The binder covers a helical surface rich in glutamate and alanine, along with a neighboring patch of hydrophobic side chains, on a YolD-like family protein from Bacillus. It is an antibody Fv, and its starting contacts come from the three heavy-chain binding loops. All structures and binding changes here come from computer modelling rather than measurement.

Target: MLPEHVARLNPIIDEQQAEEFEAAIAYAMSVNKPLIFSIYESGVVNQLKGFTQYINYEKKMLHIKELSDDIHFVLLDDIVGVSYD

Starting design: VH: EVQLVESGGGLVQPGGSLRLSCAASGFDVGLLGIHWVRQSPGKGLEWVARIYYLLGTIRYADSVKGRFTISADTSKNTAYLQMNSLRAEDTAIYYCSRSSPPSPHSMAYWGQGTLVTVSS VL: DIQMTQSPILLSASVGDRVTITCRASQDINNYLAWYQQRTNGSPRLLIYSASTLQSGVPSRFSGSRSGTDFTLTISSLQPEDIADYYCQQSQSSIYTFGAGTKVEIK

Modelled complex:
């Protein structure tokens, strides 16, 4: 049962890690640099390198554009790591 | 450029309510942490509350918990502090501020502040 | 809550002096420590974040260091415009706390 005043982004990461990921995303967007995202799906962690183009706040979803110009739609709840390139 | 402008301060009697606004420009209030920090004569700076809208996390200082509510409206790019059951010790200048990427745990951007006076 | 004990409360120095302000945390806060300057009638201004990283646009005479739970802000050569109050702030916990402040004045 979650506390009424606290929502969690991803049960695998703690709140402080989530804040650090959000700050990295905001910074990289502001300076137009790519990030390396670690994405957990179905028991597997895959990496995606790309530029965050847009954030859908209702869906908690990032639109990430790879260097190849492919666009990925990634739920914030699936992100388990963010690092600078 | 990043700007934060507070409004809604004023004189109120103990037990009263006020709603402060923090109008933001140059960034999205939904992405970064928005904080309220107050400064009273003789007590210096006191952190009050923060909201990370996208993450869905909210935190309050113990001194205001249960009386104050922080919120944000991303369509207006504005954060709010609803202050209820006000006490004399809540008298202060209230600043809104923003998290400072690449470090999320400091505040590089501050408004000019809005004065709240709680006095009978 | 994590207490930040800041000293001195008042510091009087001459232009050109090396000035040192100290904050001690009541428990380990890693590098989650920021320093702020506040001039009379002004809003706080971030000087140092992550204990030792200089914020963009802040003069290089400002520096920060850490030794365990002791944190130091140094002004290598005090200037008249550095007359201000200085605060440290920890962010290790989700409840942020500030030191009580140090007033710096020119004697």
């Amino acid at each position: 049962m979650l506390p009424e005043h606290v929502a969690r982004l991803n049960p695998i990461i703690d709140e402080q890690q989530a804040e650090e990921f959000e700050a990295a995303i905001a910074y990289a967007m502001s300076v137009n640099k790519p990030l390396i995202f670690s994405i957990y799906e179905s028991g597997v962690v895959n990496q995606l390198k790309g530029f965050t183009q847009y954030i859908n706040y209702e869906k908690k979803m990032l639109h990430i554009k790879e260097l190849s110009d492919d666009i990925h739609f990634v739920l914030l709840d699936d992100i388990v790591g963010v690092s600078y390139d | 450029e990043v700007q934060l402008v507070e409004s809604g301060g004023g004189l109120v009697q103990p037990g009263g309510s006020l709603r402060l606004s923090c109008a933001a420009s140059g960034f999205d209030v939904g992405l970064l942490g928005i904080h309220w920090v107050r400064q009273s004569p003789g007590k210096g700076l006191e952190w009050v509350a923060r909201i990370y809208y996208l993450l869905g996390t909210i935190r309050y200082a113990d001194s205001v918990k249960g009386r104050f509510t922080i919120s944000a409206d991303t369509s207006k790019n504005t954060a709010y502090l609803q202050m209820n059951s006000l006490r004399a010790e809540d008298t202060a200048i209230y600043y809104c501020s923003r998290s400072s990427p690449p470090s999320p745990h400091s505040m590089a951007y501050w408004g000019q502040g809005t004065l709240v006076t709680v006095s009978s | 809550d994590i207490q930040m004990t800041q000293s001195p409360i008042l510091l009087s120095a001459s232009v050109g002096d090396r000035v040192t302000i100290t904050c001690r945390a009541s428990q380990d806060i890693n590098n989650y420590l920021a320093w702020y300057q506040q001039r009379t009638n002004g809003s706080p201004r971030l000087l140092i974040y992550s204990a030792s990283t200089l914020q963009s646009g802040v003069p290089s005479r400002f520096s920060g260091s850490r030794s365990g739970t002791d944190f130091t802000l140094t002004i290598s050569s005090l200037q008249p415009e550095d007359i201000a109050d200085y605060y440290c702030q920890q962010s290790q916990s989700s409840i942020y706390t500030f030191g009580a402040g140090t007033k710096v004045e020119i004697k």

Binder residues are marked heavy or light, and numbering runs sequentially along each chain rather than following an antibody scheme.

## Variant 1

Q: In CDR-H2, heavy Leu54 rests against target Ile55, Tyr57, Lys60 and Leu76, and heavy Leu55 against target Ala18, Glu19 and Glu22. Does heavy L54Y/L55F improve predicted binding, or is it a liability?

A: It's a predicted liability, so the starting design remains the current lead. The variant cannot be placed reliably on the target, leaving no contacts to explain the loss.

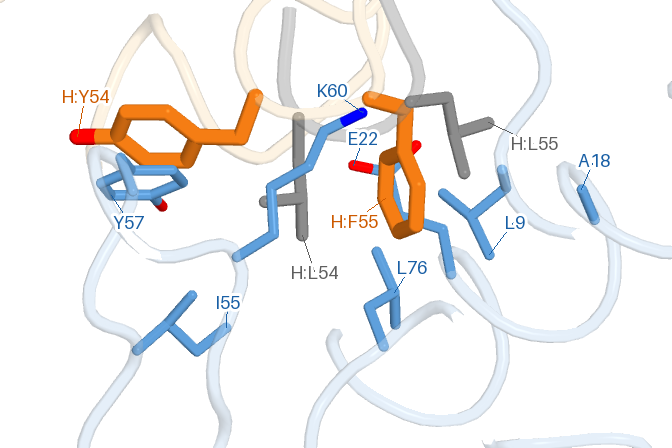
Heavy L54Y/L55F is overlaid on the earlier pose near target Ala18, Glu22, Ile55, Tyr57 and Leu76, with old side chains gray, new ones orange and target residues blue. Dashes in these pictures mark polar contacts in a single prediction; some don't hold up in repeat predictions, and the text doesn't count them.

## Variant 2

Q: Heavy Asp28 in CDR-H1 hydrogen-bonds to target Tyr57, and heavy His105 in CDR-H3 touches target Gln16. What's the call on heavy D28K/H105R: keep, cut, or indifferent?

A: Keep; predicted binding improves greatly, making this the current lead. Heavy Lys28 lies against target Tyr57, while heavy Arg105 retains target Gln16 and adds a salt bridge to Glu19. The heavy Leu32 backbone also gains a hydrogen bond to target Glu22. Added positive charge probably suits this acidic surface, though neither mutation is tested alone.

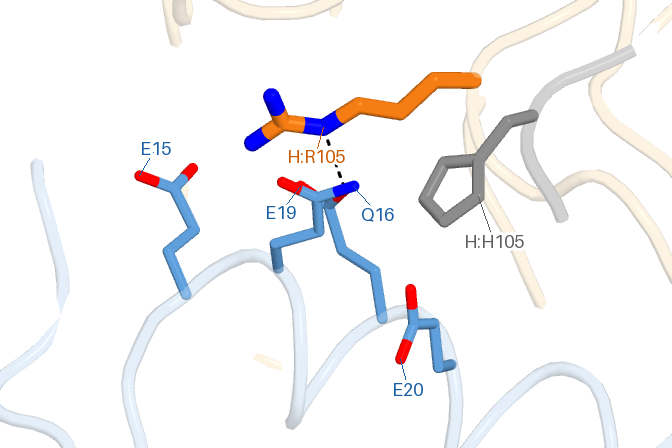
Heavy H105R is shown with target Glu15, Gln16, Glu19 and Glu20.

## Variant 3

Q: Heavy Leu31 in CDR-H1 contacts target Glu22, Ala26, Ile55 and Tyr57, while heavy Thr57 in CDR-H2 meets target Val6 and Ala7. Is heavy L31M/T57A predicted to bind more poorly than the current lead?

A: Yes, far more poorly, and it is dropped. The binder shifts, placing heavy Met31 against target Ala26, Met29 and Ile55, and heavy Ala57 against target Glu15 and Glu19. Leucine's shape may help seat CDR-H1, but either mutation could cause the move.

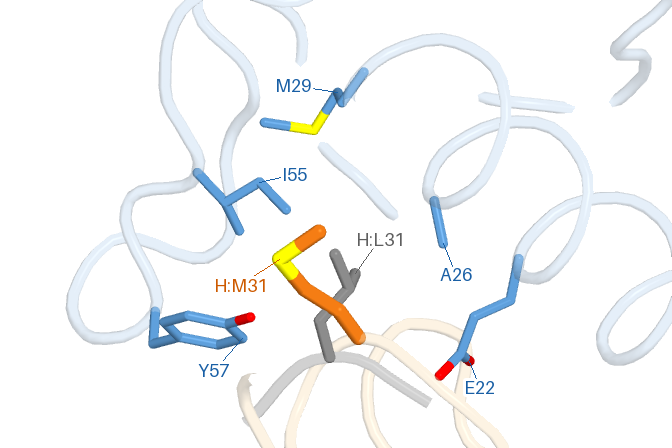
Heavy L31M is shown with target Glu22, Ala26, Met29, Ile55 and Tyr57.

## Variant 4

Q: Heavy Lys28 and Leu31 both touch target Tyr57, and the leucine also reaches target Glu22, Ala26 and Ile55. What happens to binding with heavy K28I/L31I?

A: Predicted binding gets weaker, so the current lead stays. In a shifted pose, heavy Ile28 meets target Ser30 and heavy Ile31 has no lasting contact. Isoleucine branches closer to the backbone than leucine, which may spoil the fit.

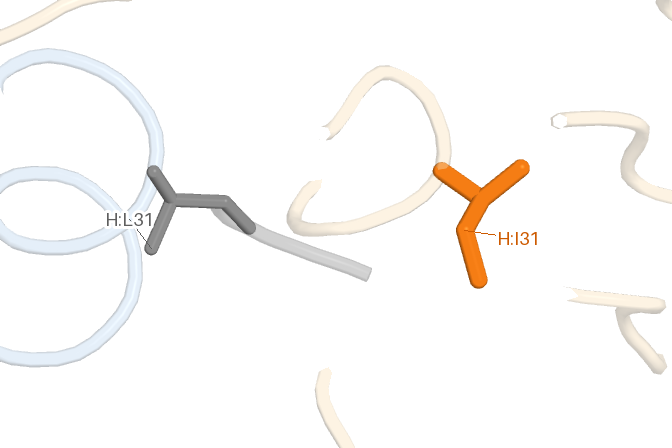
Heavy L31I is shown with the earlier binder overlaid on the new pose and no target residues drawn.

## Variant 5

Q: Heavy Arg105 touches target Gln16 and forms a salt bridge with Glu19, while light Gln92 in CDR-L3 grazes target Gln16. Would heavy R105F/light Q92K disrupt binding?

A: Yes, predicted binding is severely disrupted, and both mutations are discarded. No dependable pose emerges. Phenylalanine offers the nearby glutamates neither charge nor a hydrogen bond, a plausible cost, although the light-chain mutation may contribute.

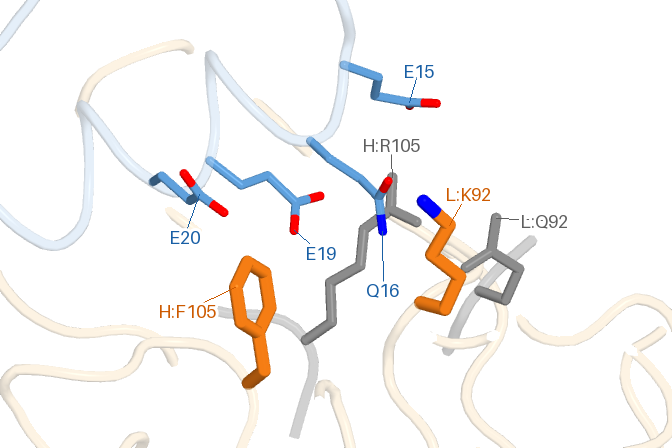
Heavy R105F/light Q92K is shown with target Glu15, Gln16, Glu19 and Glu20.

## Variant 6

Q: Heavy Leu32 in CDR-H1 covers target Glu22, Ala23 and Ala26, bonding to that glutamate through its backbone. Heavy Tyr52 in CDR-H2 leans on target Glu19. What does heavy L32G/Y52R do to the strength of the complex?

A: It strengthens the modelled complex and becomes the current lead. Heavy Arg52 forms salt bridges with target Glu19 and Glu22, while heavy Gly32 preserves the backbone hydrogen bond. The new charge pairing likely outweighs the lost leucine packing.

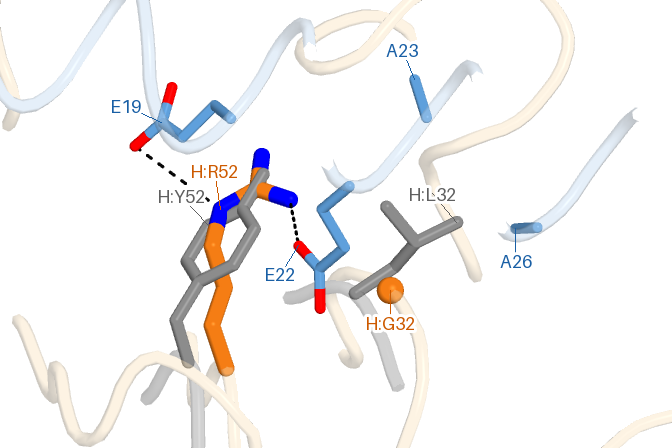
Heavy L32G/Y52R is shown with target Glu19, Glu22, Ala23 and Ala26.

## Variant 7

Q: In CDR-H2, heavy Leu55 contacts target Ala18, Glu19 and Glu22, with a backbone hydrogen bond to Lys60. Heavy Arg59 forms a salt bridge with target Glu15. Does heavy L55Y/R59M improve binding, or is it a liability?

A: It's a large predicted liability and is rejected. Heavy Tyr55 reaches target Ile13, Ala18, Phe21, Glu22 and Leu76, but heavy Met59 only brushes target Glu15. The aromatic packing apparently cannot make up for the lost salt bridge, or itself unsettles neighboring contacts.

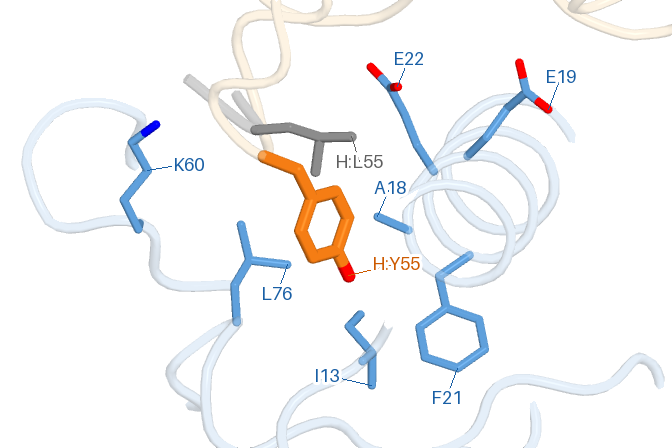
Heavy L55Y is shown with target Ile13, Ala18, Glu19, Phe21, Glu22, Lys60 and Leu76.

## Variant 8

Q: Heavy Arg52 bridges target Glu19 and Glu22, and heavy Ser100 in CDR-H3 sits against target Ala23. What's the call on heavy R52D/S100T: keep, cut, or indifferent?

A: Cut; computed binding worsens sharply. The pose is too uncertain to read contacts from, but an aspartate facing these glutamates would probably be repelled. The threonine's share is unknown.

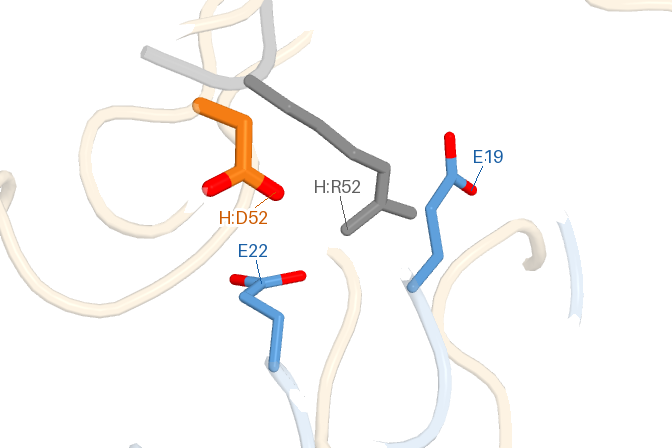
Heavy R52D is shown with target Glu19 and Glu22.

## Variant 9

Q: In CDR-H3, heavy Arg98 skims target Ala26, and heavy Arg105 pairs with target Glu19. Is heavy R98H/R105S a poorer binder than the current lead?

A: Yes, it is predicted to be poorer and is set aside. Neither new side chain holds a stable contact with the target. Serine is short and uncharged, so the missing salt bridge is a likely contributor.

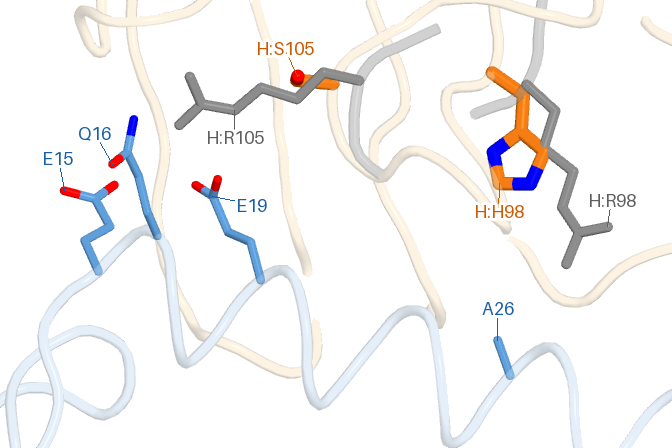
Heavy R98H/R105S is shown with target Glu15, Gln16, Glu19 and Ala26.

## Variant 10

Q: Heavy Leu31 nestles against target Ala26 and Ile55, while heavy Arg52 pairs with target Glu19 and Glu22. What happens to binding if we go with heavy L31Y/R52S?

A: It is expected to get much weaker, and the current lead stands. The variant has no trustworthy placement. Serine cannot replace arginine's salt bridges and tyrosine may be too bulky, but these effects cannot be separated.

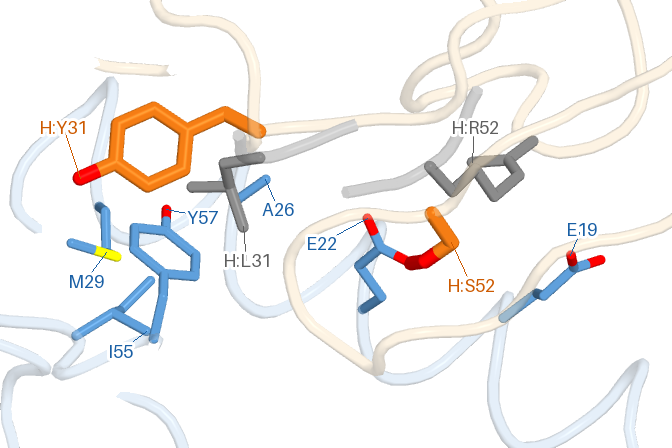
Heavy L31Y/R52S is shown with target Glu19, Glu22, Ala26, Met29, Ile55 and Tyr57.

## Variant 11

Q: Heavy Lys28 now scarcely reaches target Tyr57, and heavy Arg105 keeps its salt bridge to target Glu19. Would heavy K28D/R105Y disrupt binding?

A: No, it enhances predicted binding and becomes the current lead. The restored heavy Asp28 hydrogen-bonds to target Tyr57 again. Heavy Tyr105 lies across target Glu19 and Glu20, hydrogen-bonding to Glu20 and the Gln16 backbone. Its hydroxyl may be what phenylalanine lacks in variant 5, though the accompanying mutations differ.

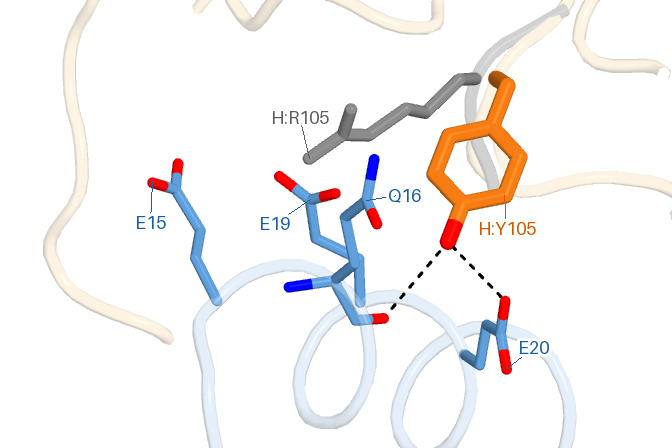
Heavy R105Y is shown with target Glu15, Gln16, Glu19 and Glu20.

## Variant 12

Q: Heavy Leu31 contacts target Glu22, Ala26 and Ile55, while light Ser91 in CDR-L3 has no consistent target partner. What does heavy L31V/light S91N do to the strength of the complex?

A: It weakens the modelled complex and is not kept. Heavy Val31 touches target Ala26 and Tyr57, and light Asn91 remains unengaged. Heavy Tyr105 also switches a hydrogen bond from target Glu20 to Glu19. Valine seems too short to span leucine's site.

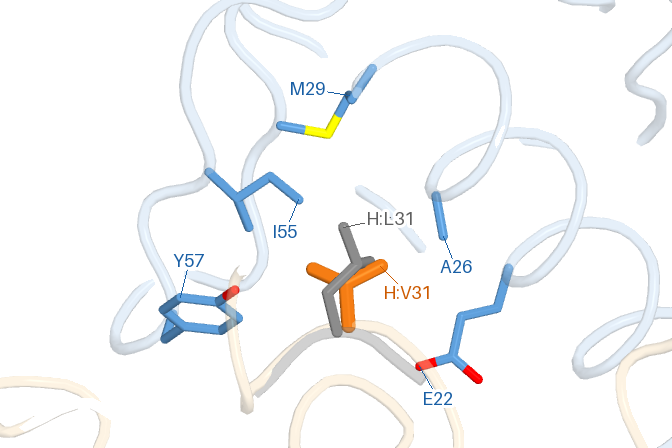
Heavy L31V is shown with target Glu22, Ala26, Met29, Ile55 and Tyr57.

## Variant 13

Q: In CDR-H3, heavy Arg98 grazes target Ala26, and heavy Pro101 rests on target Ala26 and Tyr27. Does heavy R98N/P101L improve binding, or is it a liability?

A: It's a predicted liability, leaving the current lead unchanged. Heavy Asn98 finds no stable target partner, heavy Leu101 keeps only target Tyr27, and heavy Ser100 loses target Ala23. Proline's rigidity may help hold this loop against the helix.

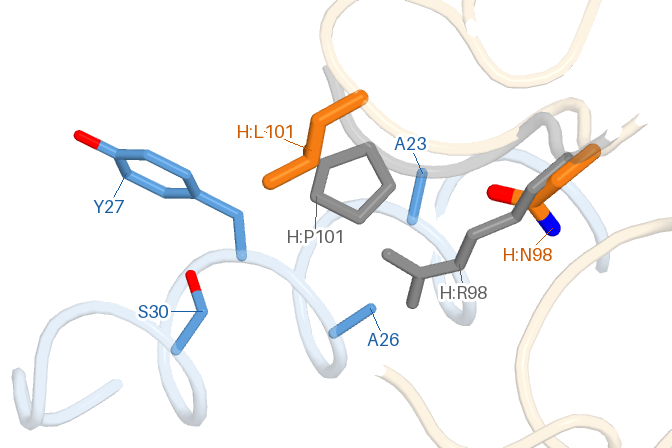
Heavy R98N/P101L is shown with target Ala23, Ala26, Tyr27 and Ser30.

## Variant 14

Q: In CDR-H2, heavy Leu54 fits against target Ile55, Tyr57 and Leu76, and heavy Gly56 just brushes target Lys60. What's the call on heavy L54I/G56T: keep, cut, or indifferent?

A: Cut; predicted binding is far worse. Heavy Ile54 trades target Ile55 for Glu22, and heavy Thr56 meets target Lys60. A poorer hydrophobic match or the loss of glycine's backbone freedom could be responsible.

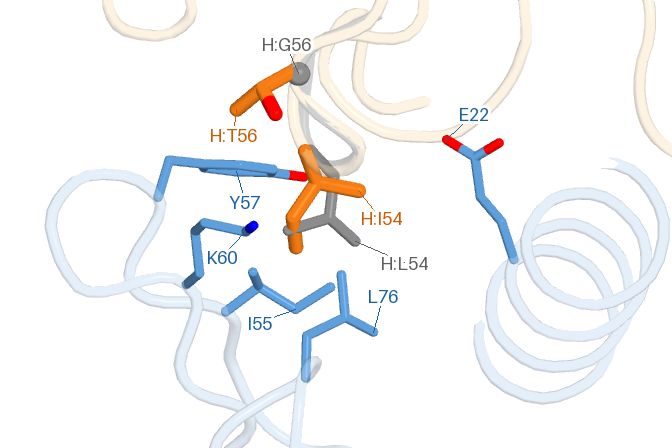
Heavy L54I/G56T is shown with target Glu22, Ile55, Tyr57, Lys60 and Leu76.

## Variant 15

Q: Heavy Leu31 touches target Glu22, Ala26 and Ile55, and light Tyr32 in CDR-L1 skims target Gln16. Is heavy L31Y/light Y32G a poorer binder than the current lead?

A: Yes, it is predicted to be much poorer and is dropped. Heavy Tyr31 keeps leucine's partners and adds target Tyr57, while light Gly32 makes no lasting contact. However, heavy Arg52 loses its salt bridge to target Glu22, and heavy Tyr105 its bond to the target Gln16 backbone. Either mutation may disturb these polar contacts.

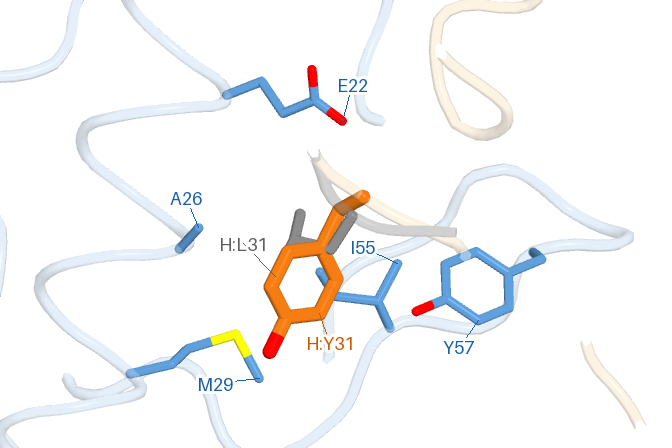
Heavy L31Y is shown with target Glu22, Ala26, Met29, Ile55 and Tyr57.

## What the target wants

Variant 11 is the best design overall, with predicted binding far better than the start. Its net mutations are heavy L32G/Y52R/H105Y.

Final design: VH: EVQLVESGGGLVQPGGSLRLSCAASGFDVGLGGIHWVRQSPGKGLEWVARIRYLLGTIRYADSVKGRFTISADTSKNTAYLQMNSLRAEDTAIYYCSRSSPPSPYSMAYWGQGTLVTVSS VL: DIQMTQSPILLSASVGDRVTITCRASQDINNYLAWYQQRTNGSPRLLIYSASTLQSGVPSRFSGSRSGTDFTLTISSLQPEDIADYYCQQSQSSIYTFGAGTKVEIK

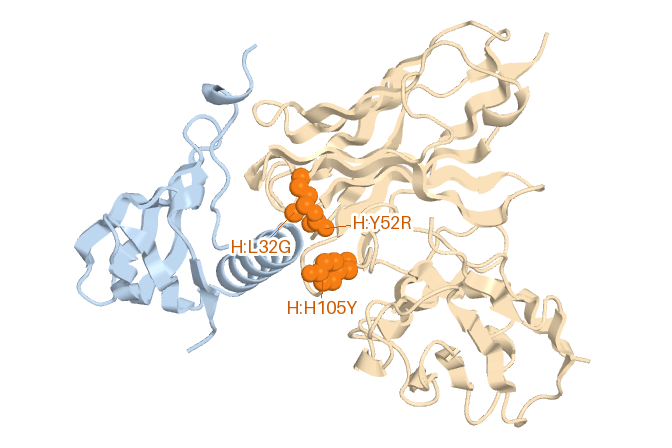
The final complex shows the target in pale blue, the binder in pale orange and heavy L32G/Y52R/H105Y as orange spheres.

Along the acidic helix, the predictions favor positive charges and hydrogen-bond donors: heavy Arg52 for target Glu19 and Glu22, heavy Arg59 for target Glu15, and the heavy Gly32 backbone for target Glu22. Heavy position 105 appears to need a large side chain with a polar tip, such as tyrosine or arginine. Positive charge is not needed everywhere, since heavy Asp28 serves target Tyr57 well.

For packing, they favor heavy Leu31 and Leu54 around target Ile55, heavy Leu55 against target Ala18, and heavy Pro101 and Pro104 over target Ala26 and Ala23.

They disfavor every tested variant that replaces heavy Leu31, Leu54, Leu55 or Pro101, removes heavy Arg52 or Arg59, or puts serine or phenylalanine at heavy position 105. Because the mutations come in pairs, each single-position preference remains an inference.